# Mutating a minibinder against a hydrogenase

Target, a Candidatus Thermoplasmatota hydrogenase or one domain of it: MDLNQLLEELKRVSGGEGFVQDQEMSKTSRRRRVWVTADRRNFRSVILKLVEMYTYPQLSFIVAQDLGDRLQLIYSFEVNSGKPLEAVEVSVKVDIPKDDPRIATITDMFPGAEVYEREAQEMIGVDVVGLPDKRRLLIPEDFPEGVFPLRLDEKGIPPELWKKKSPHPLEGDGNE

Starting binder, 66 residues: MTEELLKIVEEMYKKVEDKEVKDTVNNIFEQIKELEKKLGKDSFEKIKFRILLYAFRLLKVYLDKN

Predicted complex (target, then binder):
């Protein structure tokens, strides 16, 4: 399938925007990537379309980021993995509101997504609906509850938490 | 291990072109500095590694690697 045909199919399902990156980076390396955006109510349909179109799509990872006015999740997949010069990365971007940061799990399609989804919950404060185990996986037990280290708002690292800082003389007493 | 990952993330940051991603990664670096100030050393080192790994994956999405 041509990358533009893939993009158009994914856009039809998502109702969103997208673009193709298909360029030779070196004699042995080619950037083959499709980006598509989806509403959080439609993004599962886009991912399901990949599962329908390809025999063994692979989830590479899930990351979430705080863009200031909203949160964004990026689901990255590789399709045609057994064909090195035909392998394509597909990245699905989903914006979610910071005051209602819910998104459905994809563990029904990709069981390996659980670790990435739990990580997104811990780091950014996304609420992945349908995850059976929401316990913190990565953050130390003494880290404050309800604080998300990669958030850029009041749910991130608040000033009142400075008391937990070790008095470390090599830091240069507040000159930072 | 954490310092090696930091070097990799910094190298990738220099190569990525997308402004929004670069701004996000800069914010991540600032959050690491703030976390160092508020956490005990052991807890900070654990979370620092995880945050850098997160930054690595984010940069990887925007940067083709040979």
């Amino acid at each position: 399938m041509d990358l533009n045909q893939l993009l158009e199919e994914l856009k039809r399902v998502s109702g969103g925007e997208g673009f193709v990156q298909d360029q030779e980076m070196s004699k042995t390396s080619r950037r083959r990537r499709v980006w598509v955006t989806a509403d959080r109510r439609n993004f599962r349909s886009v991912i399901l379309k990949l599962v329908e179109m390809y025999t063994y799509p692979q989830l590479s990872f899930i990351v979430a980021q705080d863009l200031g006015d909203r949160l964004q999740l990026i689901y990255s997949f590789e399709v045609n993995s057994g064909k090195p010069l035909e392998a394509v990365e597909v990245s699905v971007k989903v914006d979610i509101p910071k005051d209602d940061p819910r998104i459905a799990t994809i563990t029904d399609m990709f069981p390996g997504a659980e670790v990435y989804e739990r990580e997104a919950q811990e780091m950014i404060g996304v609420d992945v609906v349908g995850l059976p185990d929401k316990r913190r996986l990565l953050i130390p037990e003494d880290f404050p509850e309800g604080v998300f280290p990669l958030r850029l708002d009041e749910k991130g690292i608040p000033p009142e938490l400075w008391k937990k800082k070790s008095p470390h003389p090599l830091e240069g007493d507040g000159n930072e | 291990m954490t310092e090696e990952l930091l070097k990799i993330v910094e190298e990738m940051y220099k190569k990525v072109e997308d402004k929004e991603v670069k701004d996000t990664v800069n914010n991540i670096f600032e959050q690491i500095k703030e976390l160092e100030k508020k956490l005990g050393k052991d807890s900070f080192e654990k979370i620092k590694f995880r945050i850098l790994l997160y930054a690595f994956r984010l940069l990887k999405v925007y940067l083709d690697k040979n």

The target's site spans strands carrying R33, W35, F61 and V63, helical residues Y116, E119 and M123, and loops carrying F143, P149, L150 and I157. The binder meets it mainly through its second and third helices. All structures and effects on binding here are computed, and none is measured.

## 1. Positions 20 and 57

E to M at position 20, with R to I at 57, may render the binder less potent than the starting design. No reliable pose emerges. Binder E20 has no steady contact, whereas R57 lies against target F61 and Y116 and forms a salt bridge with E119. Losing that charge pair is a plausible cause, though untested alone.

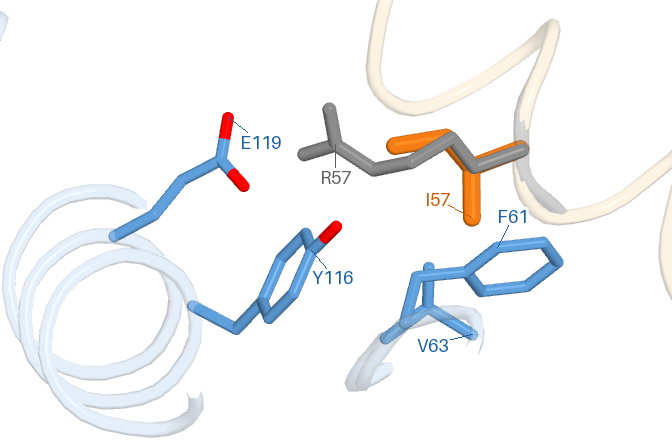
R to I at 57, overlaid on the earlier pose near target F61, Y116 and E119, with the old side chain gray, the new orange and target residues blue. In every panel, a dashed line is a polar contact in that particular model; the text goes by what most predictions agree on, which may be fewer bonds.

## 2. Position 60

Swapped into the running best, K to R at position 60 does not appreciably alter predicted binding. Lysine grazes target R33, and arginine, with the same charge, only grazes R33 and F61. The pose shifts, gaining and losing contacts elsewhere, and the mutation is not kept.

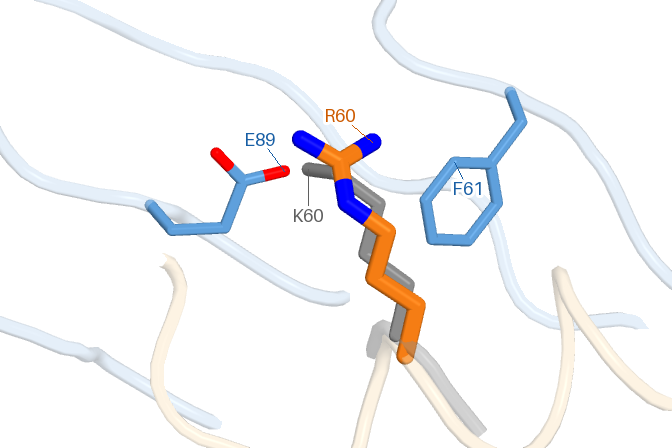
K to R at 60, with target F61 and E89.

## 3. Positions 54 and 60

With Y to I at position 54 and K to P at 60, binding is likely to be poorer. The model cannot place this binder with confidence. Y54 rests against target V63, E119, M123 and L150 and hydrogen-bonds to the A64 backbone. Isoleucine's side chain cannot make that bond, and proline may distort the third helix, so either could be responsible.

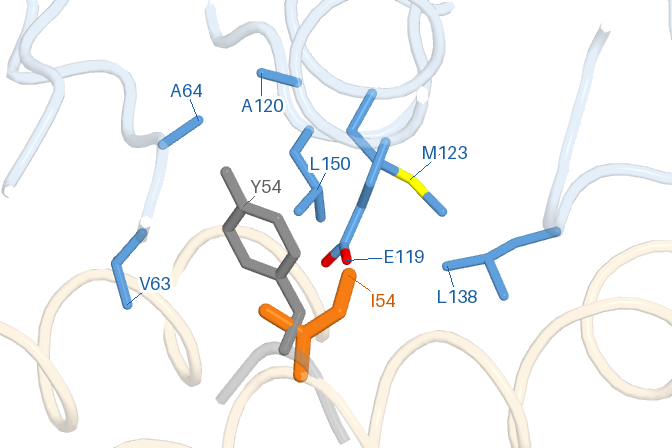
Y to I at 54, with target V63, A64, E119, M123 and L150.

## 4. Position 61

In a word, the prediction for V to I at position 61 is neutral. Valine touches target F61 and makes a backbone hydrogen bond to R33. Isoleucine reaches W35, F61, V63 and I74, but that bond disappears and the shifted pose loses packing on target P149, L150 and I157. Gains and losses may cancel, and valine stays.

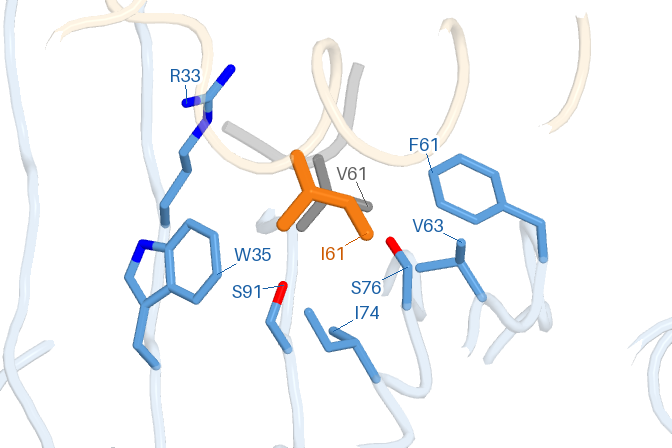
V to I at 61, with target R33, W35, F61, V63 and I74.

## 5. Positions 36, 58 and 60

For predicted binding, E to N at position 36, L to S at 58 and K to N at 60 are together detrimental. The pose becomes uncertain. Binder E36 has no steady contact, L58 brushes target V63 and I74, and K60 brushes R33. Such light contacts explain little, although serine and asparagine generally favor helices less than the residues they replace.

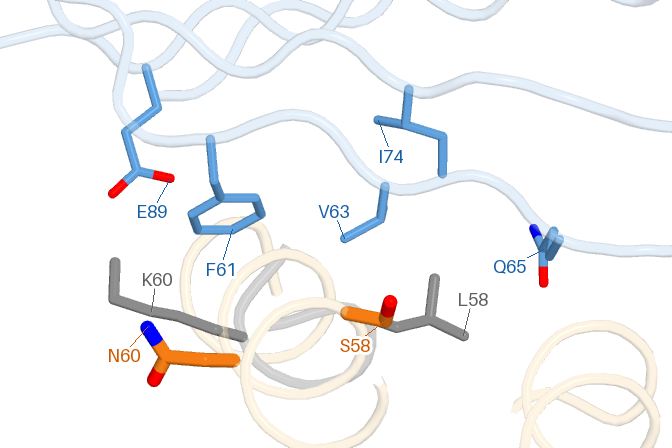
L to S at 58 and K to N at 60, overlaid on the earlier pose near target F61, V63 and I74.

## 6. Positions 20 and 27

E to N at position 20, with N to E at 27, may leave the binder less potent than the running best. No dependable complex is predicted. Neither original residue touches the target steadily, so the contacts offer no explanation.

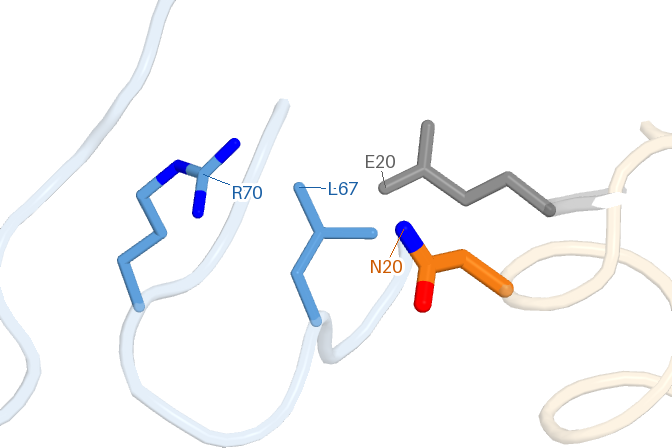
E to N at 20, with target L67 and R70.

## 7. Positions 34 and 54

Introduced together, E to W at position 34 and Y to Q at 54 greatly boost predicted binding. Where E34 has no steady contact, tryptophan lies against target I157, P158 and L161. Q54 retains tyrosine's contact with target L150 and its hydrogen bond to the A64 backbone, and adds a bond to E119. An amide seems well suited to these polar partners.

The pose also shifts, bringing binder E10 and N26 against target L170 and H168, respectively, while some other packing is lost. Neither mutation can take sole credit, and both enter the running best.

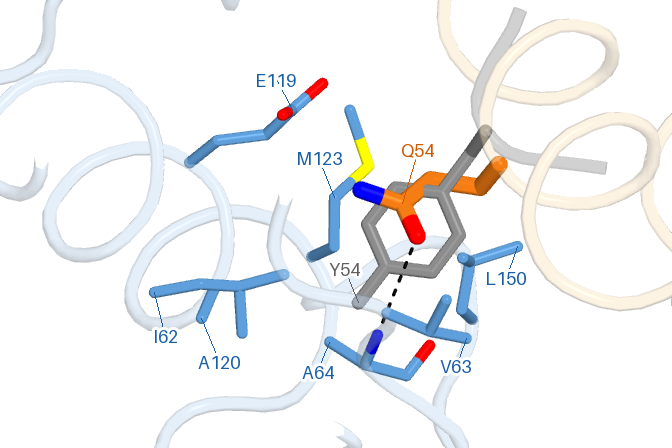
Y to Q at 54, with target A64, E119, M123 and L150.

## 8. Positions 34, 38 and 65

With W to K at position 34, K to Y at 38 and K to E at 65, binding is likely to be better. K34 keeps only tryptophan's contact with target I157, so the large ring appears dispensable. Y38 packs against target P144 and W162, where lysine has no steady contact in the running best. E65 skims target M25, and binder N66 gains a hydrogen bond to target S29. The contacts with target H168 and L170 disappear. All three mutations are carried forward.

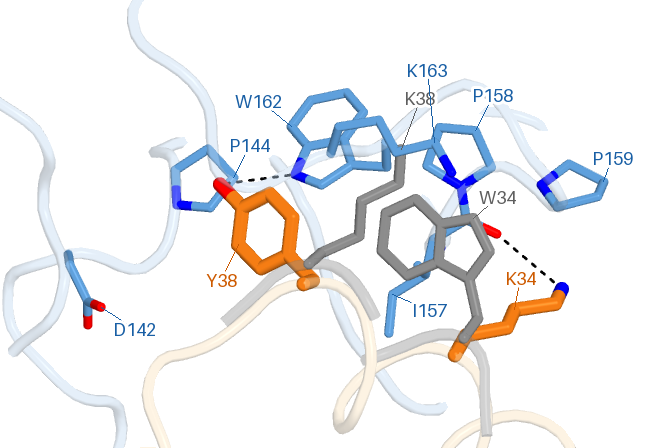
W to K at 34 and K to Y at 38, with target P144, I157, P158 and W162.

## 9. Positions 35, 39 and 66

The computed verdict on L to F at position 35, L to E at 39 and N to V at 66 is worse. Both leucines touch target F143. F35 keeps I157 but trades F143 for W162, and E39 makes no steady contact. V66 still touches target R31 but loses asparagine's hydrogen bonds to it and S29. Uncovering the hydrophobic F143 may contribute, as may the lost bonds.

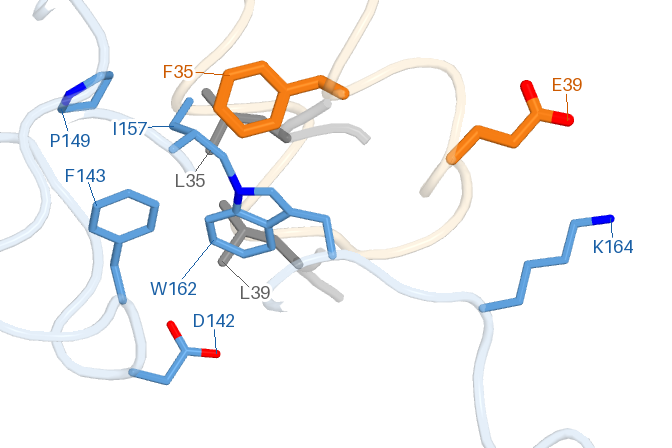
L to F at 35 and L to E at 39, with target F143, I157 and W162.

## 10. Position 51

As far as predicted binding goes, I to M at position 51 is beneficial. Isoleucine touches target M123 and L150, whereas methionine touches P149 and L150. Its flexible, unbranched chain may fit this hydrophobic patch more comfortably. Binder R50 now packs on target M123, E20 reaches L67, and T24 hydrogen-bonds to Q65, although the binder's tail loses bonds to target S29 and R31. This design becomes the running best.

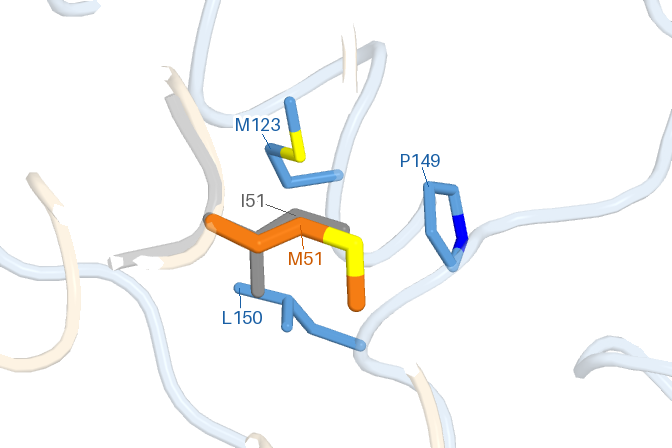
I to M at 51, with target M123, P149 and L150.

## 11. Positions 20, 54 and 57

E to F at position 20, Q to L at 54 and R to K at 57 may render the binder far less potent. The model finds no convincing placement. Leucine cannot reproduce glutamine's side-chain bond to the target A64 backbone. Lysine keeps the charge but may pair less well with target E119, and phenylalanine adds bulk near target L67. These effects cannot be separated.

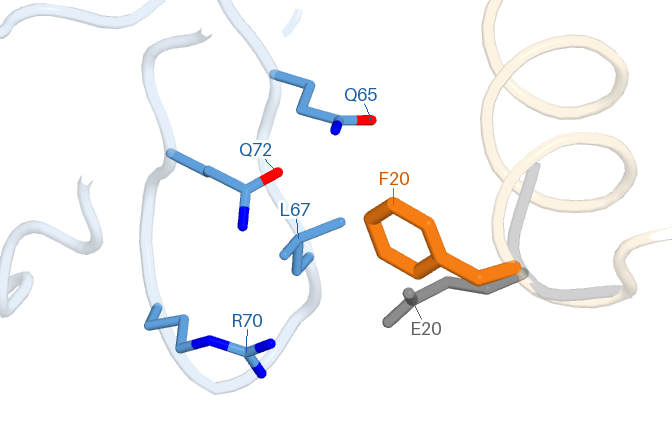
E to F at 20, overlaid on the earlier pose near target Q65, L67 and R70.

## 12. Position 38

Swapped into the running best, Y to K at position 38 impairs predicted binding. Tyrosine by now rests on target L161, while lysine touches W162 and hydrogen-bonds to the P159 backbone. This reversal isolates one mutation from design 8 and suggests that an aromatic ring serves better here than that extra bond. Y38 stays.

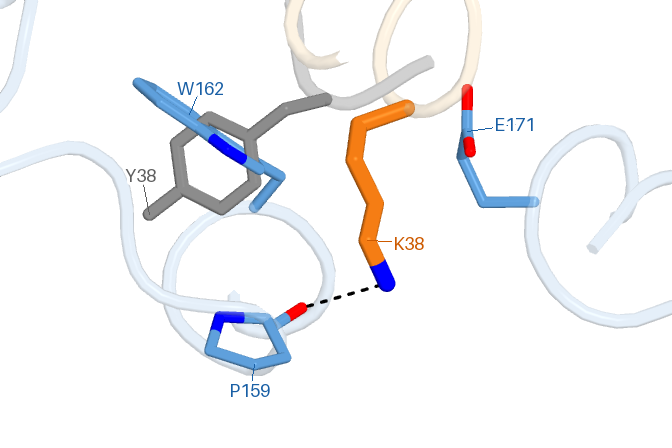
Y to K at 38, with the old binder overlaid on the new pose near target P159 and W162.

## 13. Position 51

If M to F is made at position 51, binding is likely to be poorer. Phenylalanine keeps target P149 and L150 and adds M123. However, binder E20 leaves target L67, and binder T24 and Q31 lose hydrogen bonds to target Q65 and the R151 backbone. The rigid ring may nudge the second helix out of place.

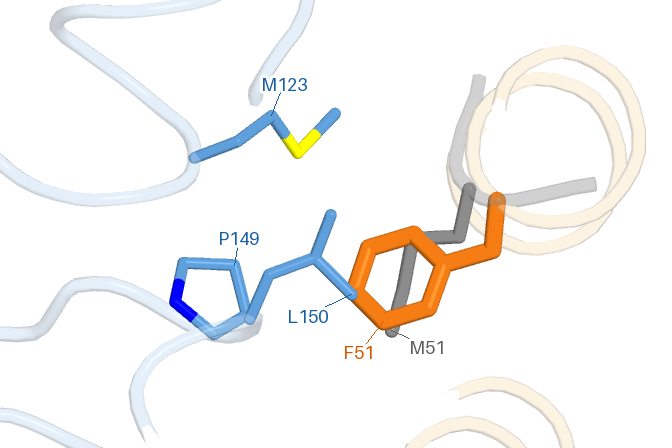
M to F at 51, with target M123, P149 and L150.

## 14. Positions 58 and 63

Summed up in a word, the forecast for L to F at position 58 with L to H at 63 is worse. F58 adds target I74 to leucine's contacts with V63 and Q65. H63 touches target F19 and W35 but loses the backbone bond to R33. Links to target Q65, L67 and K93 vanish elsewhere, possibly because the rings disturb the fit.

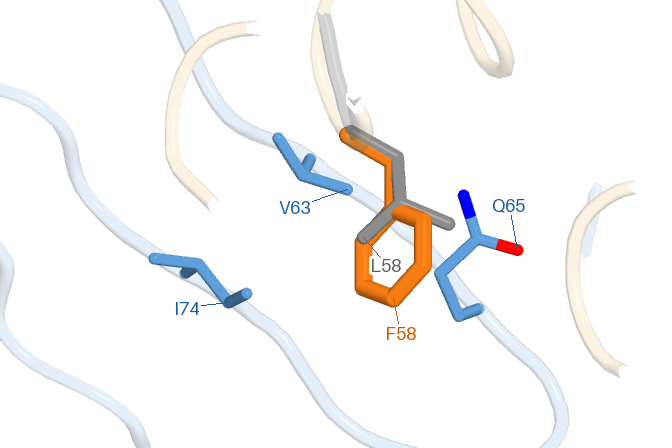
L to F at 58, with target V63, Q65 and I74.

## 15. Positions 20, 61 and 64

For predicted binding, E to Q at position 20, V to L at 61 and D to P at 64 are jointly neutral. Q20 still touches target L67. L61 retains valine's contacts and adds target W35 and I74. P64 gives up aspartate's salt bridge with target R33, hydrogen bond to Q23 and packing on M25. The changes may offset one another, and none is kept.

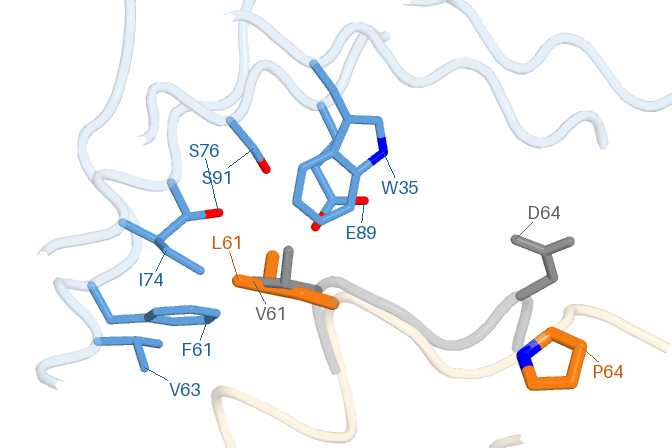
V to L at 61 and D to P at 64, with target W35, F61 and I74.

## What this target wants

The best overall is design 10, which carries K34, Y38, M51, Q54 and E65. It has a confidently modelled interface and is predicted to bind far better than the start.

Final binder: MTEELLKIVEEMYKKVEDKEVKDTVNNIFEQIKKLEKYLGKDSFEKIKFRMLLQAFRLLKVYLDEN

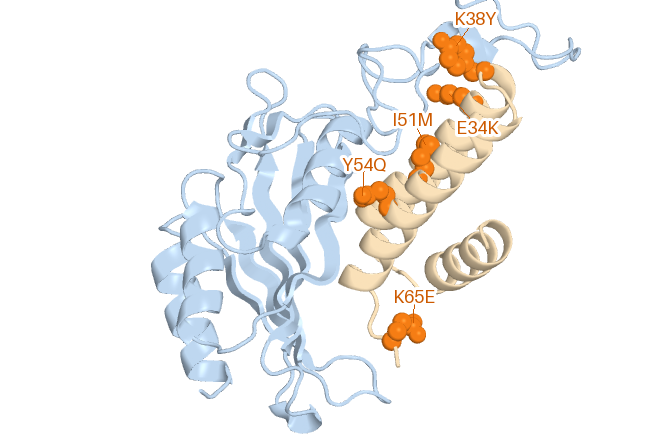
The final complex, with the target pale blue, the binder pale orange and side chains that differ from the start as orange spheres.

The predictions favor hydrophobic cover for the target's loops: binder L35, L39 and I47 on target F143, a flexible methionine at 51 on P149 and L150, and tyrosine at 38 near L161. The preferences at 38 and 51 are the clearest, since each is tested alone.

They also favor polar partners along the third helix, with binder Q54 bonding to the target A64 backbone and R57 pairing with target E119, though this evidence comes from combined mutations. Binder T24 and Q31 add hydrogen bonds to target Q65 and the P149 and R151 backbone, while the binder's C-terminal stretch holds target R33. Position 60 tolerates arginine, and 61 accepts slightly larger aliphatic residues.

The predictions argue against phenylalanine at 51 and lysine at 38 and, less directly, against aliphatic residues at 54, replacing R57, a charge at 39 or proline within the third helix. Extra contact at one position does not reliably help when contacts elsewhere are lost.